Engineer: The target is an RteC family protein from Bacteroidales.

Target sequence: MNLRIQYPEQFQKHKKTRPFSTFYLTDKTTLINIMELVSGLFLSKRIIYKNGTPVPLSVITKSFEELFNIKLGDCYKKHESVISRKPIKLTEFLDELRKFIIEERENKGYR

Starting minibinder: SSSSSDSEVLDIAAELLDAAEDYGNADPEEEEELEERIQDLFDELQEKIQGASPSATLVGQALAGAAYTIIVAKEEEEKG

Structure prediction before any mutation:
């Protein structure tokens, strides 16, 4: 009889709340750096719902805001701010991330 | 290796992304176990980032953001 009480949480929707922000950005990471990343993920169209529909910019933006405990503001205006940057700045943060991944591969790939 | 902490952060972030993708495809029966694993991976990533270089931290956090978006998308889809 009491064992049934131990199962209600398994049978009830134990809605896993999204992690409340436990991450913080370093002093070197700017909000435009994060918005650059968000814009790239959105444009890639690789993040999708189960039915295959691409996740919209607003949802990706909200996800990063929640994870990092930051406010990015109007995602459409910030996306425009990213893509209107001068060419040297356009993908500066993404290029830095790419470089770090390549360096790690080379460190491990050299044996 | 000079990048031992960095490698660990990247490995955990990759596992987190894999777990998030599994969660996105999971049946309700599987969700609780995957949710616990995902929470553990987020906690572990937070801990290991403390010892990682700024570069590895940024990559790890970027991957965590992608993983988190997958989780949010599944939850949004389930609510309708």
């Amino acid at each position: 009889m009491n064992l049934r009480i131990q199962y209600p949480e398994q049978f009830q929707k134990h809605k896993k709340t999204r992690p409340f922000s436990t991450f913080y950005l370093t002093d070197k990471t700017t909000l435009i750096n994060i918005m650059e990343l968000v814009s790239g993920l959105f444009l890639s169209k690789r993040i999708i719902y189960k039915n295959g529909t691409p996740v919209p910019l607003s949802v990706i933006t909200k996800s990063f805001e929640e994870l990092f405990n930051i406010k990015l503001g109007d995602c459409y205006k910030k996306h425009e701010s990213v893509i209107s940057r001068k060419p040297i700045k356009l993908t500066e943060f993404l290029d830095e991330l790419r470089k770090f991944i390549i360096e790690e591969r080379e460190n491990k790939g050299y044996r | 290796s000079s990048s031992s902490s960095d490698s660990e952060v990247l490995d955990i972030a990759a596992e987190l992304l894999d777990a998030a993708e599994d969660y996105g495809n999971a049946d309700p029966e599987e969700e609780e176990e995957l949710e616990e694993r995902i929470q553990d991976l987020f906690d572990e990533l937070q801990e290991k980032i403390q010892g990682a270089s700024p570069s590895a931290t940024l990559v790890g956090q970027a991957l965590a953001g992608a993983a988190y978006t997958i989780i949010v998308a599944k939850e949004e889809e389930e609510k309708g």

Analyst: Every structure and outcome discussed here is a computed prediction, not a measurement.

Engineer: What happens when the binder takes Glu75 to Trp and Glu77 to Tyr?

Analyst: It ranks better and becomes the best design so far. The start has no reliable placement on the target. Now, on the binder's third helix, Tyr77 rests against target Tyr49, Lys50 and Asn51, while Trp75 grazes target Lys15. Aromatic rings plausibly offer more packing surface than glutamates, though neither substitution is tested alone.

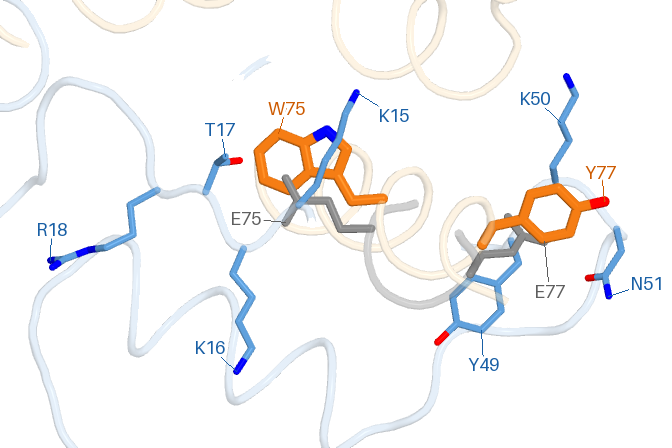
Glu75 to Trp and Glu77 to Tyr near target Lys15 and Tyr49 to Asn51, with old side chains gray, new ones orange and target residues blue. Each close-up shows one of several predicted models, with close polar atoms joined by dashes; the discussion ignores those that don't recur across predictions.

Engineer: And Ser55 to Ala with Ala73 to Ile?

Analyst: That ranks far worse and is dropped. Both sit in the third helix, where Ser55 lay against target Phe100 and Ala73 against target Tyr49. The placement becomes uncertain, perhaps because isoleucine crowds a tight spot, though losing the serine could also matter.

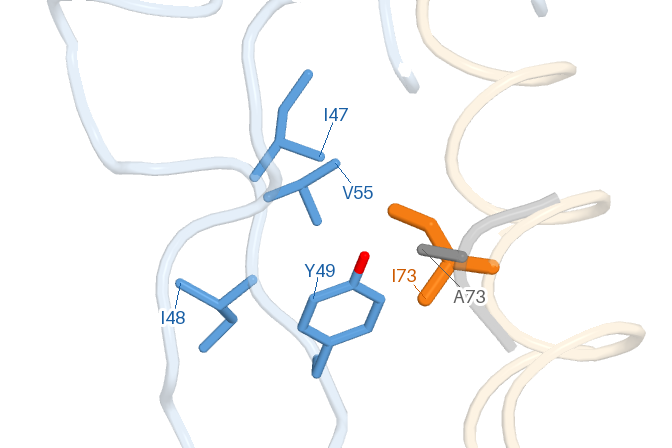
Ala73 to Ile, with target Ile47, Ile48, Tyr49 and Val55.

Engineer: How about Leu10 to Lys and Tyr68 to Phe?

Analyst: By the model, this is less likely to bind, so both are discarded. Leu10, in the first helix, leaned on target Glu104. Tyr68 touched target Ser63 and Leu67 and hydrogen-bonded to target Glu66 and the Thr17 backbone. Phenylalanine lacks the hydroxyl for those bonds, which may be why no dependable pose remains, but Lys10 could contribute.

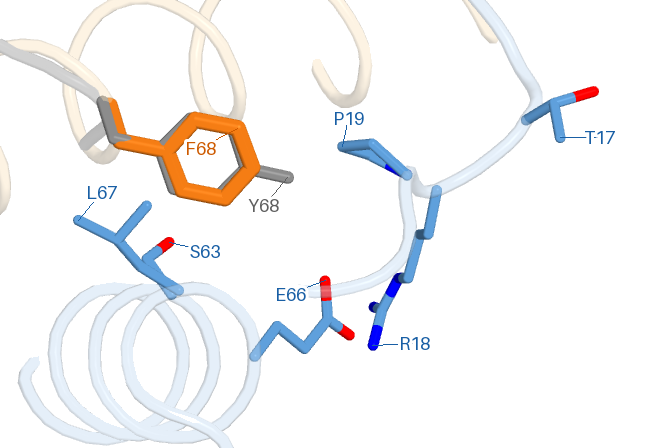
Tyr68 to Phe, with target Thr17, Ser63, Glu66 and Leu67.

Engineer: What does Tyr77 to Leu do?

Analyst: It ranks worse, and tyrosine stays. The ring lay along the target loop from Tyr49 to Asn51, and without it the model cannot place the binder confidently. Greasiness alone seems insufficient here.

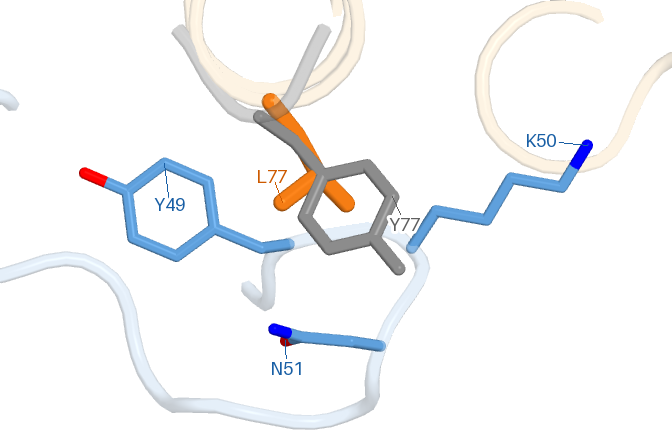
Tyr77 to Leu, with target Tyr49, Lys50 and Asn51.

Engineer: Next, Ala26 to Leu and Ala64 to Val?

Analyst: The pair ranks worse and is set aside. Ala26, in a binder loop, only brushed target Lys50, and Ala64, in the third helix, brushed target Leu67. The larger residues leave the pose unresolved. Crowding is possible, but such faint contacts explain little.

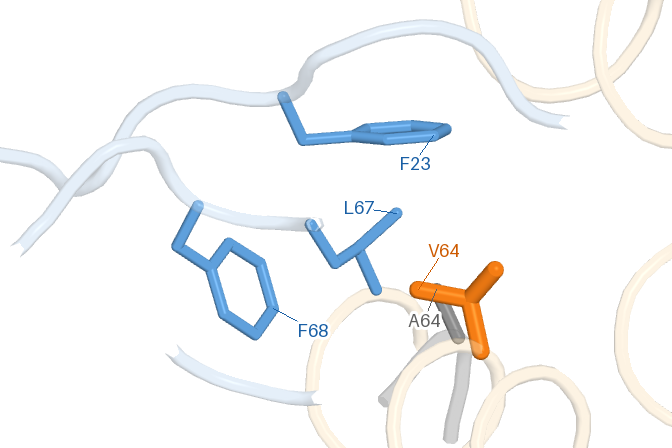
Ala64 to Val, with target Phe23, Leu67 and Phe68.

Engineer: What about Pro54 to Glu?

Analyst: The model finds it more likely to bind, making it the best design so far. The third-helix proline had no consistent partner, whereas glutamate lies against target Lys28 and forms a salt bridge with it. That charge pairing probably helps. Binder Lys79 also meets target Gln10.

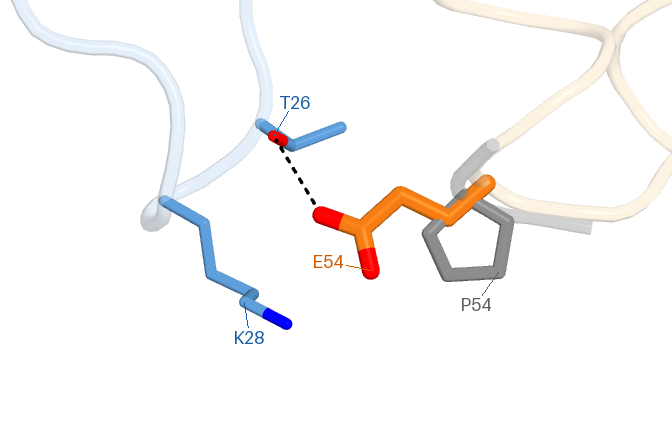
Pro54 to Glu, with target Thr26 and Lys28.

Engineer: And Val72 to Ile?

Analyst: It ranks worse, so valine remains. Both contact target Ser63 from the third helix. Binder Thr69 gains a hydrogen bond to that serine, but binder Trp75 and Lys79 lose target His14 and Gln10, respectively. The extra carbon may nudge the helix end away.

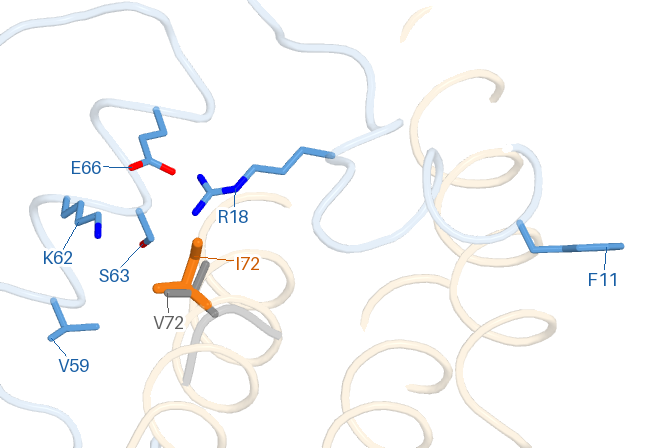
Val72 to Ile, with target Arg18, Val59, Ser63 and Glu66.

Engineer: How do Asp6 to Asn and Asn25 to Tyr fare?

Analyst: They rank better, and both first-helix substitutions enter the best design so far. Position 6 skims target Glu104 either way, though asparagine removes a possible repulsion. Tyr25 reaches target Lys50, where asparagine had no lasting contact. Binder Phe42 gains target Ser21, while binder Ser7 loses its hydrogen bond to Glu104 and Lys79 leaves Gln10. The credit can't be divided.

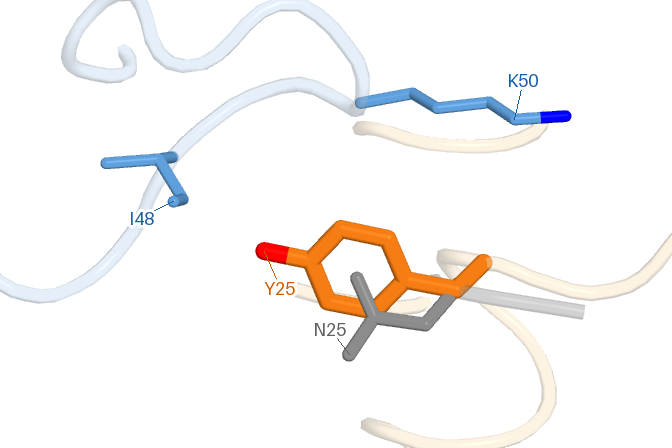
Asn25 to Tyr, with target Ile48 and Lys50.

Engineer: What follows from Gln39 to Arg and Ser55 to Thr?

Analyst: The design ranks far worse, and neither is kept. Gln39, in the second helix, hydrogen-bonded to the backbone of target Phe20, and arginine retains only the packing. Thr55 touches target Phe100 as serine did. The missing bond is a plausible cause, though both pairs altering Ser55 have fared badly.

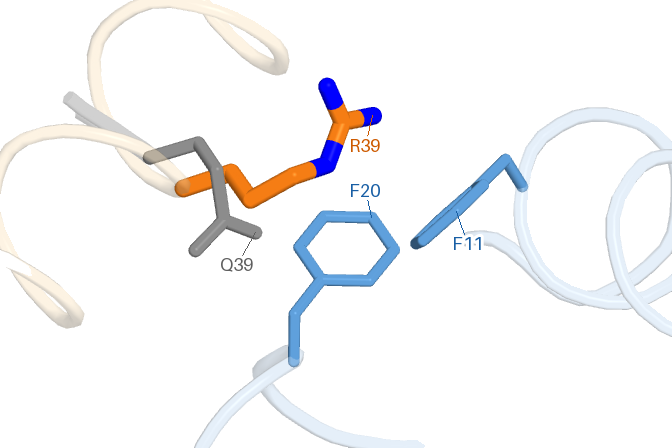
Gln39 to Arg, with target Phe11 and Phe20.

Engineer: And Ile38 to Leu with Phe42 to Lys?

Analyst: By the model, that is far less likely to bind, and it is discarded. In the second helix, position 38 shifts from target Phe20 to Pro19. Phe42 nestled among target Phe20, Ser21, Phe23 and Leu67. Lysine hydrogen-bonds to Ser21 but loses Leu67, and binder Gln46 loses its hydrogen bonds. A charge probably suits this oily patch poorly, although Leu38 may share the blame.

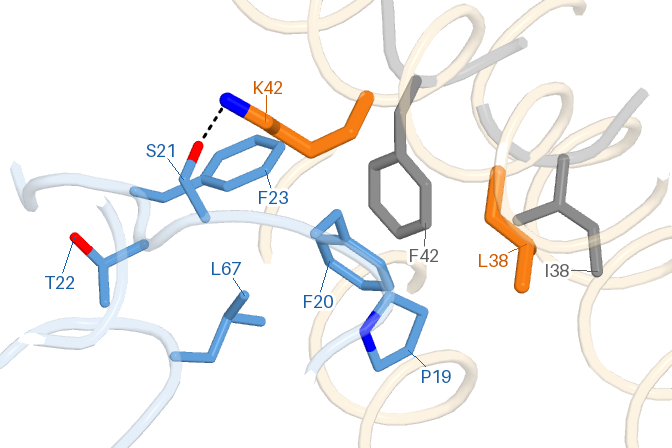
Phe42 to Lys and Ile38 to Leu, with target Pro19 to Phe23 and Leu67.

Engineer: What about Gln46 to Lys?

Analyst: It ranks worse and isn't adopted. The second-helix glutamine hydrogen-bonded to target Ser21 and the Thr22 backbone. In this design lysine only rests on target Phe23, and binder Gln39 loses its backbone bond too. A looser hold on that target loop may explain the drop.

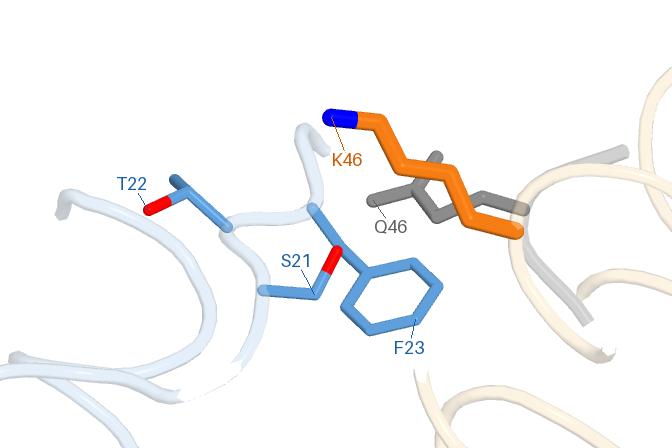
Gln46 to Lys, with target Ser21, Thr22 and Phe23.

Engineer: Now Gly65 to Ala and Glu76 to Ile?

Analyst: These rank far worse and are left behind. In the third helix, Gly65 grazed target Phe64 and Leu67, whereas alanine presses on target Phe64 and Phe68. Ile76 keeps glutamate's contact with target Val59 but trades its hydrogen bond to target Tyr49 for packing. Binder Ala62 loses target Leu37, so added bulk may be shifting the helix.

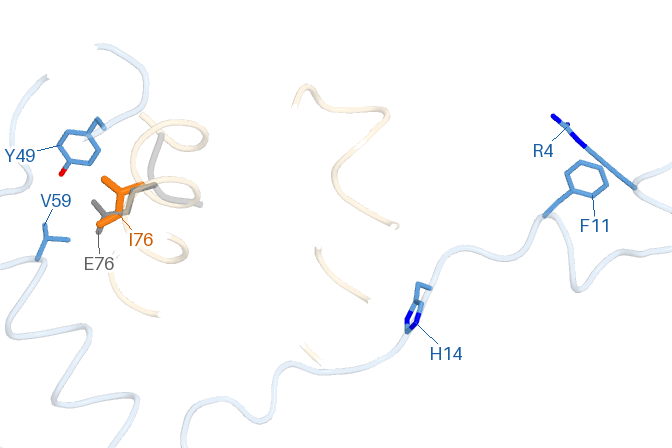
Glu76 to Ile, with target His14, Tyr49 and Val59.

Engineer: How do Ser3 to His and Gln61 to Met compare?

Analyst: They rank far worse, so the best design so far stands. Position 3 hardly reaches target Glu104 either way. Gln61, in the third helix, touched target Phe23 and Phe68, but methionine keeps only Phe68. Binder Ala64 also loses Phe23. Poorer packing there may matter, though His3 can't be excluded.

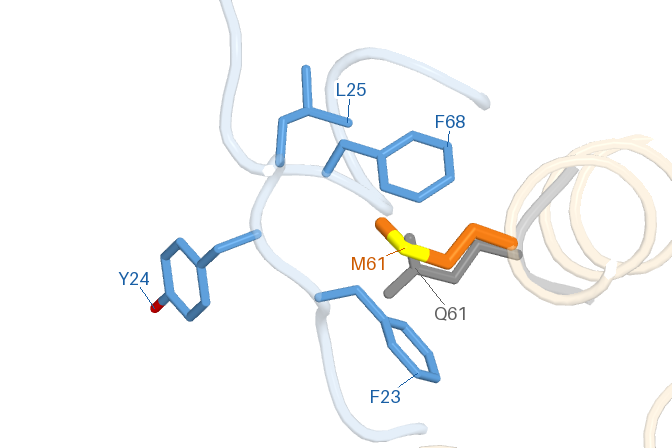
Gln61 to Met, with target Phe23, Tyr24, Leu25 and Phe68.

Engineer: And Glu54 to Lys with Glu76 to Asn?

Analyst: The predicted chance of binding falls sharply, and both glutamates stay. Glu54 hydrogen-bonded to target Thr26 and paired with target Lys28, while Glu76 bonded to target Tyr49. No trustworthy pose survives. Lysine facing lysine is a likely culprit, though the shorter Asn76 could also hurt.

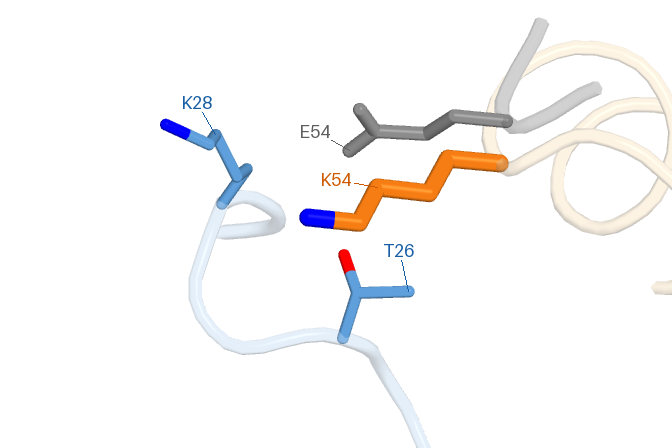
Glu54 to Lys, with target Thr26 and Lys28.

Engineer: What about Gln46 to Lys together with Gln61 to Leu?

Analyst: This ranks better and becomes the best design so far. Lys46 now keeps glutamine's hydrogen bonds to target Ser21 and Thr22, and Leu61 contacts target Phe23 and Phe68, as glutamine did. Binder Glu35, Ile38 and Phe42 gain target Pro19, while Ile38 and Gln39 give up packing against target Phe20. Since Lys46 alone ranks worse, Leu61 makes the difference in this pair, perhaps by fitting those rings better. Leu61 alone is untested.

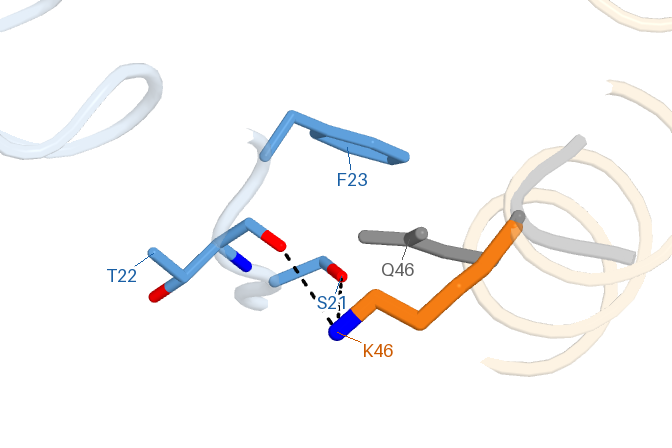
Gln46 to Lys, with target Ser21, Thr22 and Phe23.

Engineer: And Asp27 to Glu with Glu76 to Val?

Analyst: The ranking is about the same, and neither is carried forward. Glu27, in a binder loop, makes a salt bridge to target Lys50 that aspartate lacked. Val76 loses the hydrogen bond and only brushes target Tyr49, while binder Ala73 gains target Val55. Gains and losses may cancel.

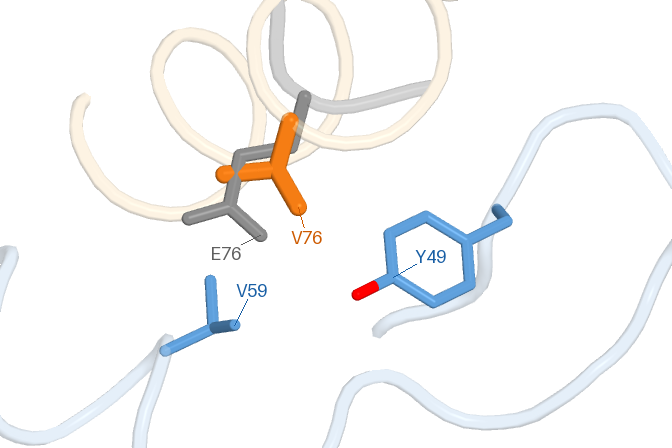
Glu76 to Val, with target Tyr49 and Val59.

Engineer: What do Glu31 to Thr and Gln39 to Lys do?

Analyst: They rank far worse and are dropped. Thr31, in the second helix, gives up glutamate's salt bridge to target Lys16, and binder Glu35 loses its bridge there too. Lys39 forfeits the bond to the target's Phe20 backbone, as arginine did. Either substitution could be loosening this helix.

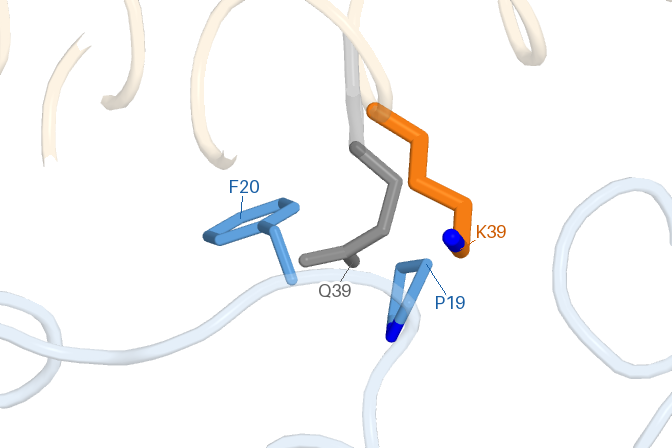
Gln39 to Lys, with target Pro19 and Phe20.

Engineer: How about Glu21 to Gln and Glu76 to Val?

Analyst: The model sees little change, so the best design so far stays. Position 21, in the first helix, has no regular target contact either way. Val76 again loses the bond to target Tyr49 as binder Ala73 gains target Val55, suggesting that bond is dispensable.

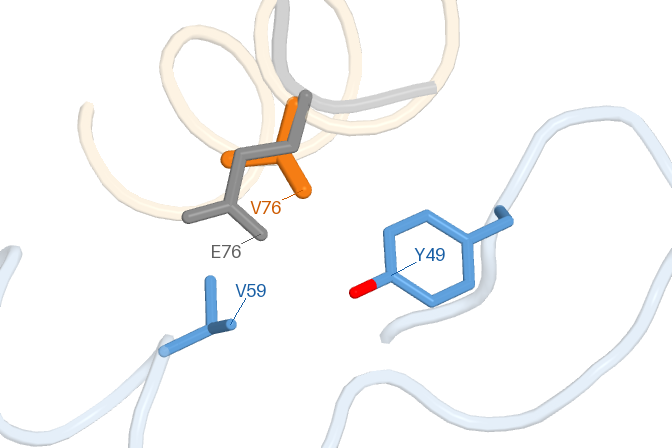
Glu76 to Val, with target Tyr49 and Val59.

Engineer: Which design comes out best overall?

Analyst: The one carrying Asn6, Tyr25, Lys46, Glu54, Leu61, Trp75 and Tyr77. It ranks far better than the start and has a confidently predicted interface.

Final sequence: SSSSSNSEVLDIAAELLDAAEDYGYADPEEEEELEERIQDLFDELKEKIQGASESATLVGLALAGAAYTIIVAKWEYEKG

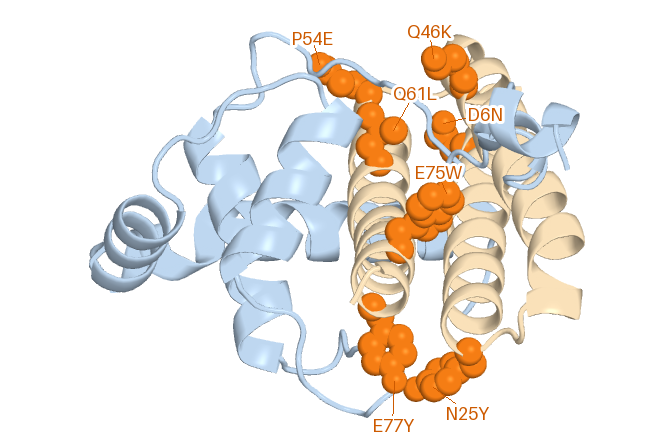
The final complex, with the target pale blue, the binder pale orange and side chains that differ from the start as orange spheres.

Engineer: What does this target want from a binder?

Analyst: The predictions favor nonpolar packing from the second and third helices. Binder Phe42, Leu45, Ile49 and Leu61 gather around target Phe23, while binder Leu58 and Val59 meet the target helix bearing Phe93, Leu97 and Phe100. Aromatics suit the edges, with binder Tyr77 on the target's Tyr49 loop and Trp75 along target Lys16 to Arg18.

They also favor polar partners: binder Glu54 for target Lys28, Glu31 and Glu35 for target Lys16, and Tyr68 for target Arg18 and Glu66. Binder Gln39 and Lys46 hydrogen-bond to the target loop from Phe20 to Thr22, with Lys46 favored only alongside Leu61. Position 76 tolerates valine.

The clearest things to avoid are leucine at binder position 77 and isoleucine at 72. Evidence from paired substitutions, which is less certain, also argues against positive charge at 39, 42 or 54, replacing Ser55, removing the Tyr68 hydroxyl, and enlarging the small residues at 64, 65 and 73.